Target, a DUF4440 domain-containing protein from Actinomadura: MARRKSAYCGLLLLGMLATGACGGSDDDGGASAAPSPKQVSPTASPSETTDPVKEDPGAEEGIEGARAALSVFLRGQAAGDSSVCRYVAEDGDFVTGPALKGDCRKGVRTSPHFFRPRERLALGQILATGGRITKFGEAELPFSGLRWTDGHLSEQTLQPTFVLRRSDEGVWQIIR

Starting design, a 64-residue minibinder: MEVEEDEGTTFYDVTVDGKEYFLAFYYDKEENEIEYFVSTYDMPEELKKIVDELYEKSERKYLN

Predicted starting complex, target first:
Amino acid sequence: MARRKSAYCGLLLLGMLATGACGGSDDDGGASAAPSPKQVSPTASPSETTDPVKEDPGAEEGIEGARAALSVFLRGQAAGDSSVCRYVAEDGDFVTGPALKGDCRKGVRTSPHFFRPRERLALGQILATGGRITKFGEAELPFSGLRWTDGHLSEQTLQPTFVLRRSDEGVWQIIR
Amino acid sequence: MEVEEDEGTTFYDVTVDGKEYFLAFYYDKEENEIEYFVSTYDMPEELKKIVDELYEKSERKYLN
Repeated sequence: MARRKSAYCGLLLLGMLATGACGGSDDDGGASAAPSPKQVSPTASPSETTDPVKEDPGAEEGIEGARAALSVFLRGQAAGDSSVCRYVAEDGDFVTGPALKGDCRKGVRTSPHFFRPRERLALGQILATGGRITKFGEAELPFSGLRWTDGHLSEQTLQPTFVLRRSDEGVWQIIR
Repeated sequence: MEVEEDEGTTFYDVTVDGKEYFLAFYYDKEENEIEYFVSTYDMPEELKKIVDELYEKSERKYLN
């Protein structure tokens, strides 16, 4: 049903294309405004850095990964942060449901507007608890296991149970 | 039917055949269009009519 025909062509890609300088051209014509190799960055790097390895919490095995994926997704709905669509299966039933209507990124970007202020407040503080892993490897996380500090959120605004499955890349994703 | 408005969104609680449904109609000013939410996967026919009527009401309010 095409009631609305708008693509949200937002400028989400401020990250830039890393198509750096043309390699090896010394000609004045066509390469760059600076024909010399002065685009070569200094090679003096800091010696050692401490790089904390930051795991994707939604990629943890077991129920904790599924809980993290759901928590981050729901908080993303409150903020309109479409990057949380990494936790939604594109081929599952959840994406075609009333929350996302077949387009996860657009659905998440607009979702803050479909919650009353107290609902949006609660949604942004979600911590998923409880649930179980089925014998088929799916995580079932009930609405009753969702925790928040402020605001109000009802099961009817979300759904009774979220079902997640781990993708081939190891990330838990909502399928129902 | 209860009505509430917040920042360009109108919220409705409607009852059809004894069941309660949650509707929201959001005017997206940047795209100049109406977006909406219905708290069910499958709308009964009477609810569909209500949604269509409320969508048209939102169009009259914001798009003209």

The site centres on the target segment from His113 to Pro117, together with Gly97, Pro98, Lys101, Lys106 and Arg120. The binder meets it with four strands and a loop, placing aromatic rings around target Phe114 and acidic side chains beside target Arg116. All structures and effects described here are computed predictions, not measurements. Each round alters the parent, the best design up to that point.

## Round 1: Asp13, Tyr26 and Ile34

Serine in place of Asp13, leucine in place of Tyr26 and threonine in place of Ile34 together give a large predicted loss. In the parent, Asp13 forms a salt bridge with target Arg116, while Tyr26 hydrogen-bonds to target His113 and rests against Phe114. Ile34 has no consistent partner. The variant cannot be placed reliably, and no single change can be blamed.

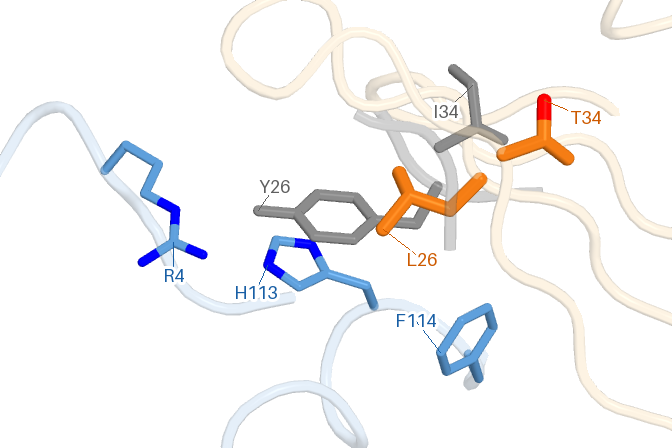
Leucine in place of Tyr26 and threonine in place of Ile34, with old side chains gray, new ones orange, and target Arg4, His113 and Phe114 blue. The close-ups each come from a single predicted structure, whose polar contacts are dashed; the description keeps to bonds found in a majority of the models.

## Round 2: Tyr41

Asparagine in place of Tyr41 leaves the prediction about level, and the parent stays. The loop tyrosine lies against target Gly97 and Pro98, whereas asparagine keeps only Pro98. The binder shifts, and its Tyr55 loses a hydrogen bond to the backbone of target Arg3. Neither that bond nor the ring appears essential.

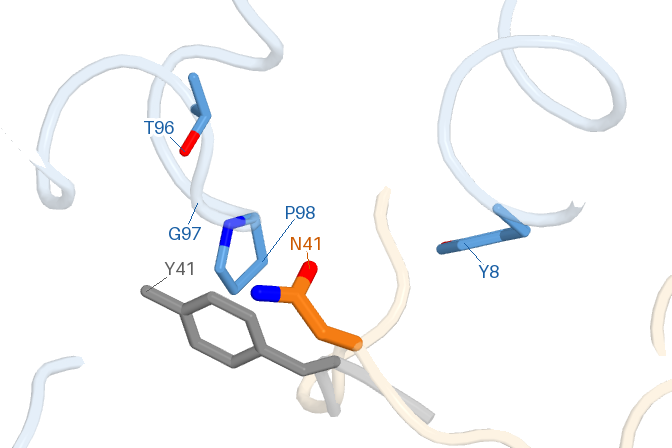
Asparagine in place of Tyr41 near target Gly97 and Pro98, with the parent overlaid on the new pose.

## Round 3: Thr9

With tyrosine in place of Thr9, the design comes out far behind in the prediction. Threonine, on strand 2, hydrogen-bonds to the backbone of target His113. The variant has no dependable pose, but a long aromatic side chain probably cannot reproduce this close polar contact.

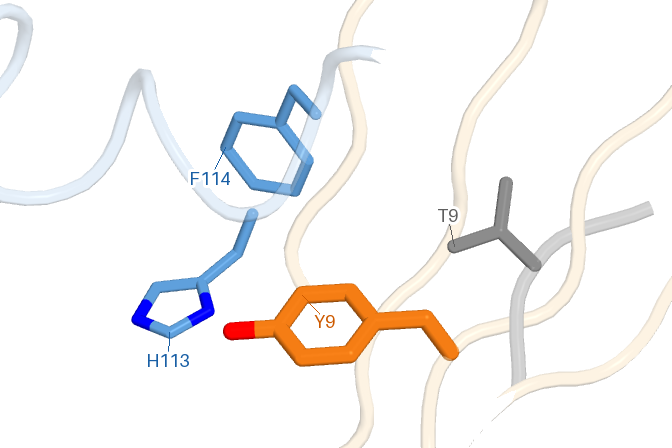
Tyrosine in place of Thr9, with target His113 and Phe114.

## Round 4: Glu33

Lysine in place of Glu33 brings a predicted gain and is carried forward. The glutamate, on strand 4, only grazes target Lys5 and Lys106, and the new lysine sits near Lys106, where like charges should repel. These contacts do not explain the gain. It may come from an accompanying shift, in which binder Tyr26 reaches target Thr110, although binder Tyr55 loses its bond to target Arg3.

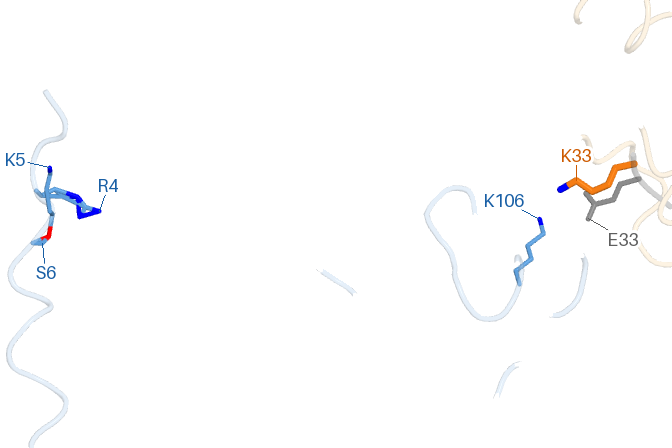
Lysine in place of Glu33, with target Lys5 and Lys106.

## Round 5: Tyr36

Isoleucine in place of Tyr36 comes out behind in the prediction. Both residues hydrogen-bond to target Lys101 through the backbone of strand 4, so the contacts leave the loss unexplained.

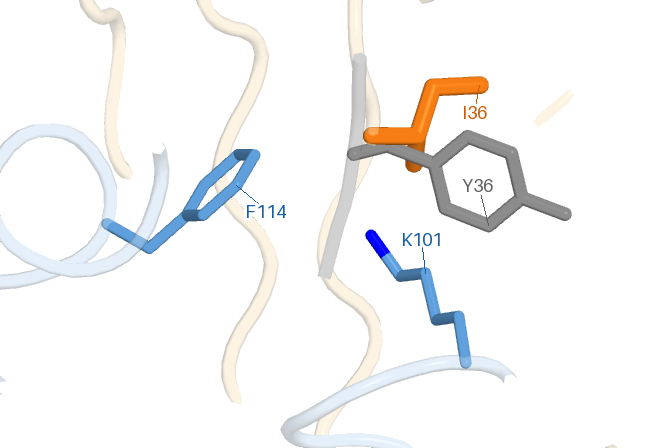
Isoleucine in place of Tyr36, with target Lys101 and Phe114.

## Round 6: Phe11

Isoleucine in place of Phe11 causes a large predicted loss. From strand 2, the phenyl ring spans target Phe114, Phe115 and Arg116, but isoleucine reaches only Arg116. Elsewhere, the binder gains contacts with target Ala99 and Lys101 and loses one with Gln156. Hydrophobicity alone seems insufficient here, and the breadth of the ring probably matters.

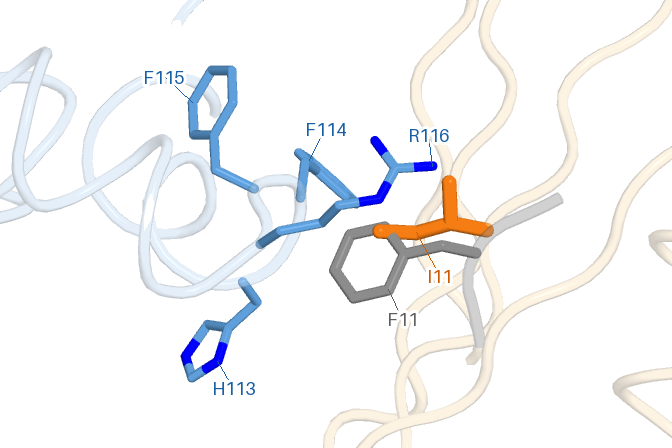
Isoleucine in place of Phe11, with target Phe114, Phe115 and Arg116.

## Round 7: Thr9

Leucine in place of Thr9 falls far behind the parent in the prediction. No reliable pose emerges, and leucine has no hydroxyl to offer the backbone of target His113. Taken with the tyrosine result, this suggests a position suited to a small hydrogen-bonding side chain.

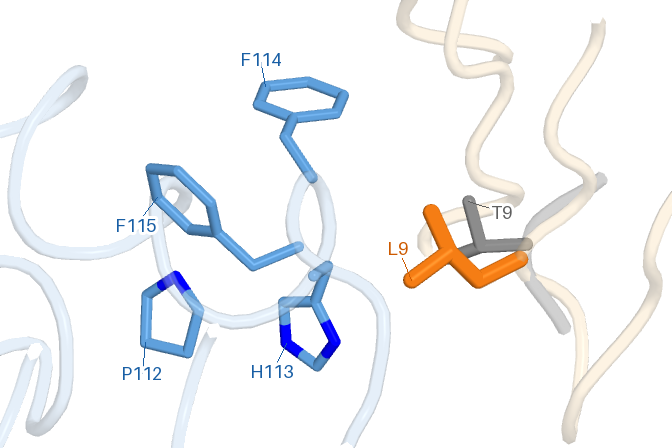
Leucine in place of Thr9, overlaid on the parent's pose beside target His113 and Phe114.

## Round 8: Asp13

Glutamate in place of Asp13 makes no appreciable difference to the prediction and is not kept. Either acid forms the salt bridge from strand 2 to target Arg116, whose flexible side chain can plausibly accommodate the extra length.

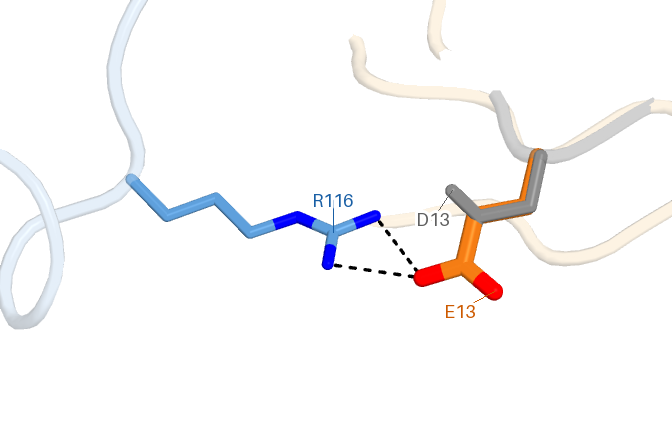
Glutamate in place of Asp13, with target Arg116.

## Round 9: Tyr12, Ala24 and Tyr26

Combining threonine in place of Tyr12, serine in place of Ala24 and alanine in place of Tyr26 produces a large predicted loss. In the parent, Tyr12 only brushes target Arg116, Ala24 touches target Phe114, and Tyr26 covers target Thr110, His113 and Phe114 while hydrogen-bonding to the histidine. The variant's placement is uncertain. Removal of Tyr26, shared with round 1, is a plausible cause, but neither round isolates it.

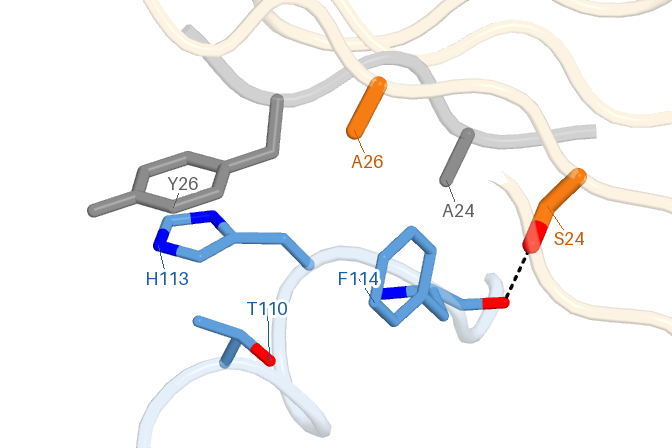
Alanine in place of Tyr26 and serine in place of Ala24, with target Thr110, His113 and Phe114.

## Round 10: Ala24

On its own, serine in place of Ala24 comes out about even in the prediction, so alanine stays. Serine preserves the contact from strand 3 to target Phe114 and adds a hydrogen bond to its backbone. Other binder residues pick up target Ala99, Arg116 and Thr157. The cost of burying a hydroxyl may offset these additions. Serine alone therefore does not account for round 9.

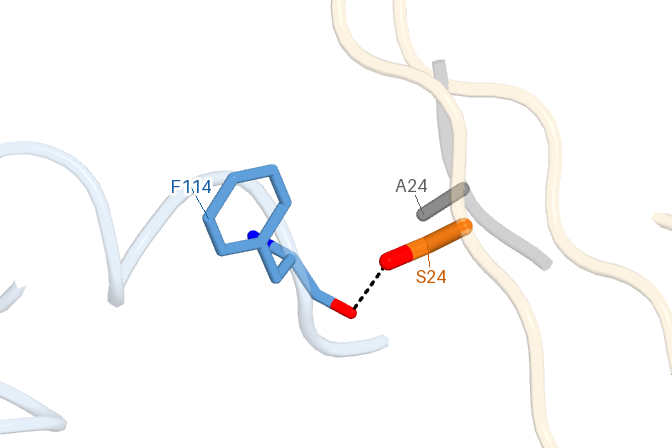
Serine in place of Ala24, with target Phe114.

## Round 11: Phe11, Ser39 and Tyr41

Isoleucine in place of Phe11, tyrosine in place of Ser39 and valine in place of Tyr41 put the design far behind in the prediction. Where serine hardly meets the target, Tyr39 hydrogen-bonds to target Gln77 and lies against Phe94, Leu158, Gln159 and Phe162. However, Val41 only skims the surface, and Ile11 again loses target Phe114 and Phe115. Ile11 gives a large loss by itself and could explain this one, despite the new loop contacts.

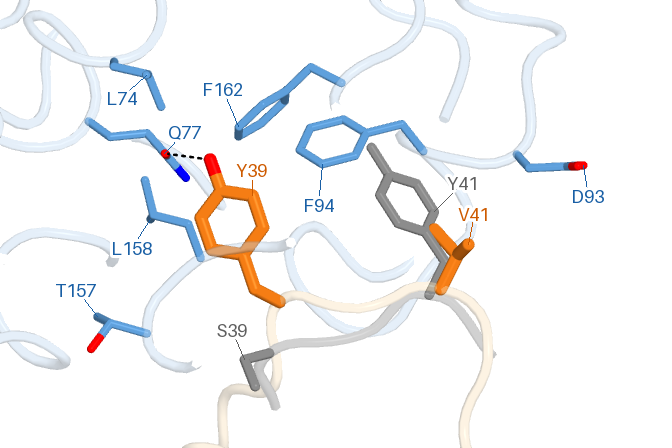
Tyrosine in place of Ser39 and valine in place of Tyr41 near target Gln77, Phe94, Leu158 and Phe162, with the parent overlaid on the new pose.

## Round 12: Glu35, Phe37 and Tyr41

With tryptophan in place of Glu35, glycine in place of Phe37 and phenylalanine in place of Tyr41, the predicted loss is large. Trp35 touches target Lys106 and Phe114 but gives up the salt bridge to the lysine. Gly37 loses target Pro98 and almost all contact with Phe114, while Phe41 keeps the tyrosine's partners. The binder shifts, losing its hydrogen bond to target Lys101. Glycine, which removes a ring and tends to destabilize strands, is a likely contributor, though it is not tested alone.

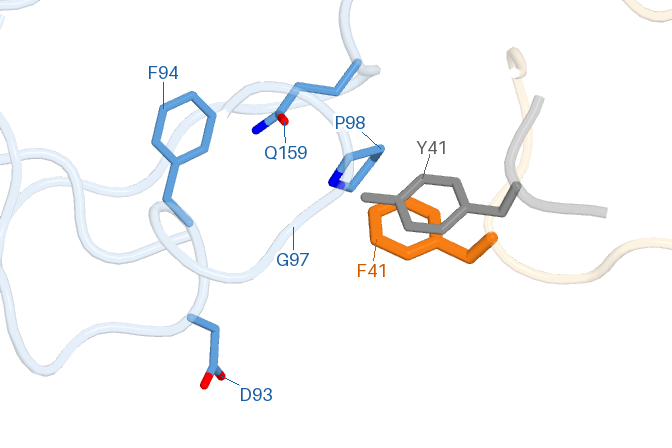
Phenylalanine in place of Tyr41, with target Phe94, Gly97 and Pro98.

## Round 13: Tyr12

Tryptophan in place of Tyr12 leads to a predicted loss. Both strand 2 residues make only glancing contact with target Arg116, so the interface offers no clear reason.

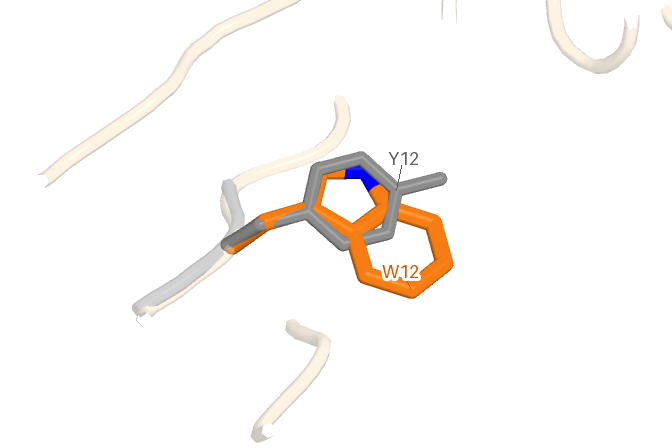
Tryptophan in place of Tyr12, with the parent overlaid on the new pose and no target residue near enough to draw.

## Round 14: Ala24

Histidine in place of Ala24 comes out far behind in the prediction. Like serine, it keeps contact with target Phe114 and hydrogen-bonds to its backbone. Here, though, the binder moves, and its Glu4 and Glu35 no longer rest against target Arg116 and Phe114, respectively. Since alanine and serine both fit, the imidazole ring is probably too bulky.

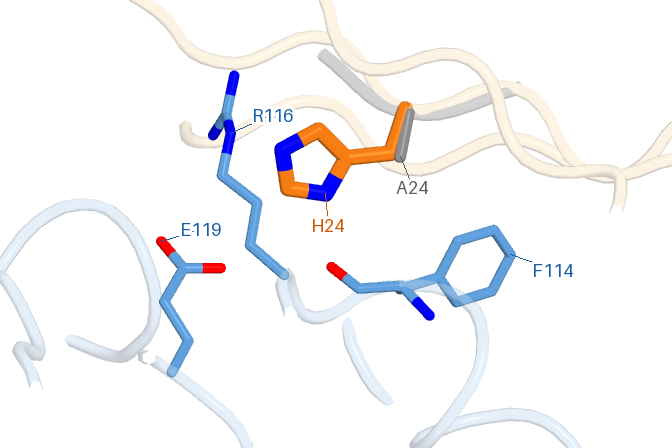
Histidine in place of Ala24 near target Phe114, Arg116 and Glu119, with the parent overlaid on the new pose.

## Round 15: Phe37

Tyrosine in place of Phe37 comes out ahead in the prediction and joins Lys33 in the parent. The strand 4 ring still lies against target Pro98 and Phe114, now also meets Ala99, and hydrogen-bonds to the backbone of Thr157. Binder Glu20 gains a hydrogen bond to target Gln156, and binder Phe22 gains contact with target Arg116 and Thr157. The hydroxyl appears to add a polar anchor while preserving the aromatic packing.

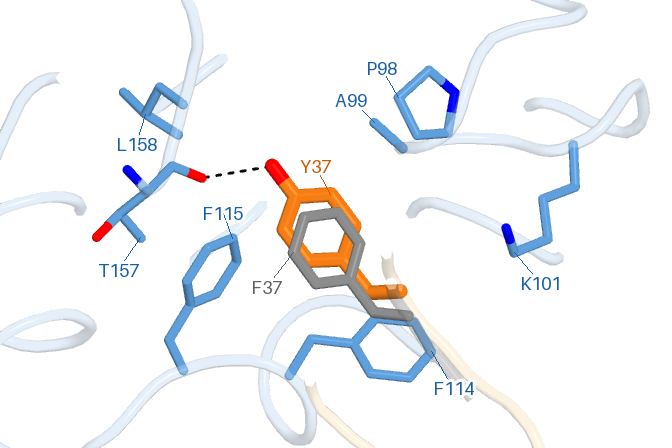
Tyrosine in place of Phe37, with target Pro98, Ala99, Phe114 and Thr157.

## Round 16: Asp6, Phe22 and Glu35

Tyrosine in place of Asp6, tyrosine in place of Phe22 and leucine in place of Glu35 yield a predicted gain, and all are carried forward. Tyr6, on strand 1, keeps the contact with target Pro117. Tyr22, on strand 3, trades packing against target Phe114 and Arg116 for hydrogen bonds to the Phe114 backbone and Glu119, and also touches Gln156. Leu35 stays against target Phe114 but loses Thr110 and the Lys106 salt bridge. The new hydrogen bonds may help, but the effects of the changes cannot be separated.

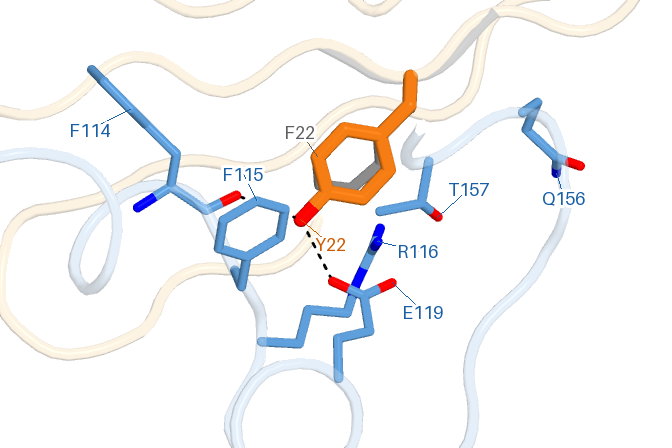
Tyrosine in place of Phe22 near target Phe114, Glu119, Gln156 and Thr157, with the previous parent overlaid on the new pose.

## Round 17: Phe11

Methionine in place of Phe11 results in a predicted loss. Like isoleucine, it retains target Arg116 but misses Phe114 and Phe115. As the pose adjusts, binder Tyr37 reaches target Phe115, while binder Tyr22 parts from target Glu119. A flexible chain also seems unable to stand in for the flat ring.

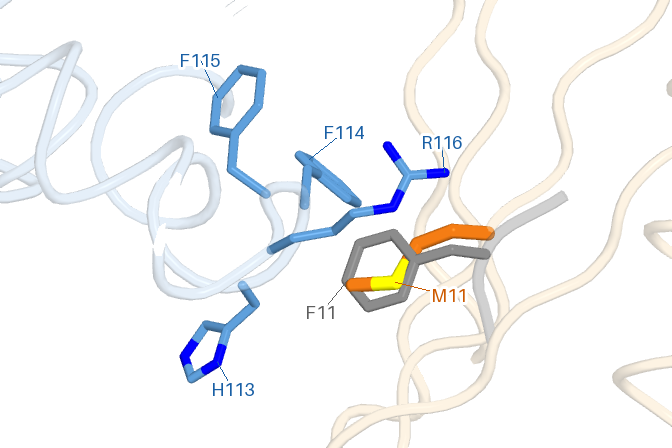
Methionine in place of Phe11, with target Phe114, Phe115 and Arg116.

## The final design and what the target favors

The best design, from round 16: MEVEEYEGTTFYDVTVDGKEYYLAFYYDKEENKILYYVSTYDMPEELKKIVDELYEKSERKYLN

It differs from the start by Tyr6, Tyr22, Lys33, Leu35 and Tyr37, and comes out far ahead of it in the prediction, with a confidently modelled interface.

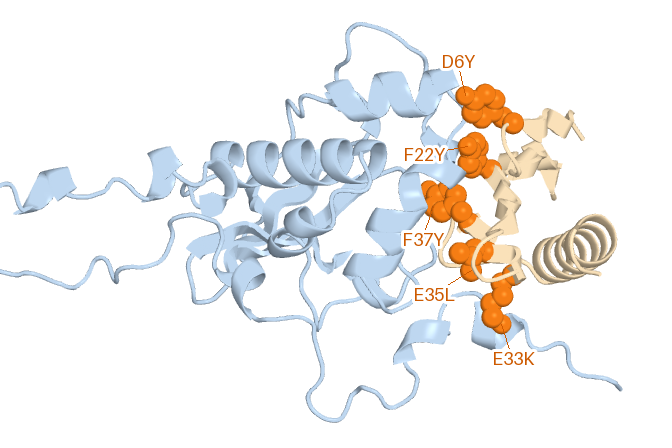
The final complex, with the target pale blue, the binder pale orange and side chains that differ from the start shown as orange spheres.

The predictions favor a binder that surrounds target Phe114 with aromatic and other nonpolar side chains and hydrogen-bonds to the nearby target backbone. Single changes give the clearest support for binder Phe11 across target Phe114 to Arg116, Thr9 at the target His113 backbone, a small residue at position 24, and Tyr37 reaching the target Thr157 backbone. Lysine is also favored at position 33, for unclear reasons. Support for Tyr6, Tyr22, Tyr26 and Leu35 comes only from combined changes. Binder Glu4 and Asp13 pair with target Arg116, and either acid serves at position 13, while position 41 tolerates asparagine.

The predictions disfavor larger side chains at binder position 9, a ring at 24, and aliphatic replacements for Phe11. They also argue for caution with Tyr12 and Tyr36, although those side chains do little at the modelled interface. Added contacts alone are no guarantee of a predicted gain: new hydrogen bonds accompany gains where the existing aromatic rings are kept.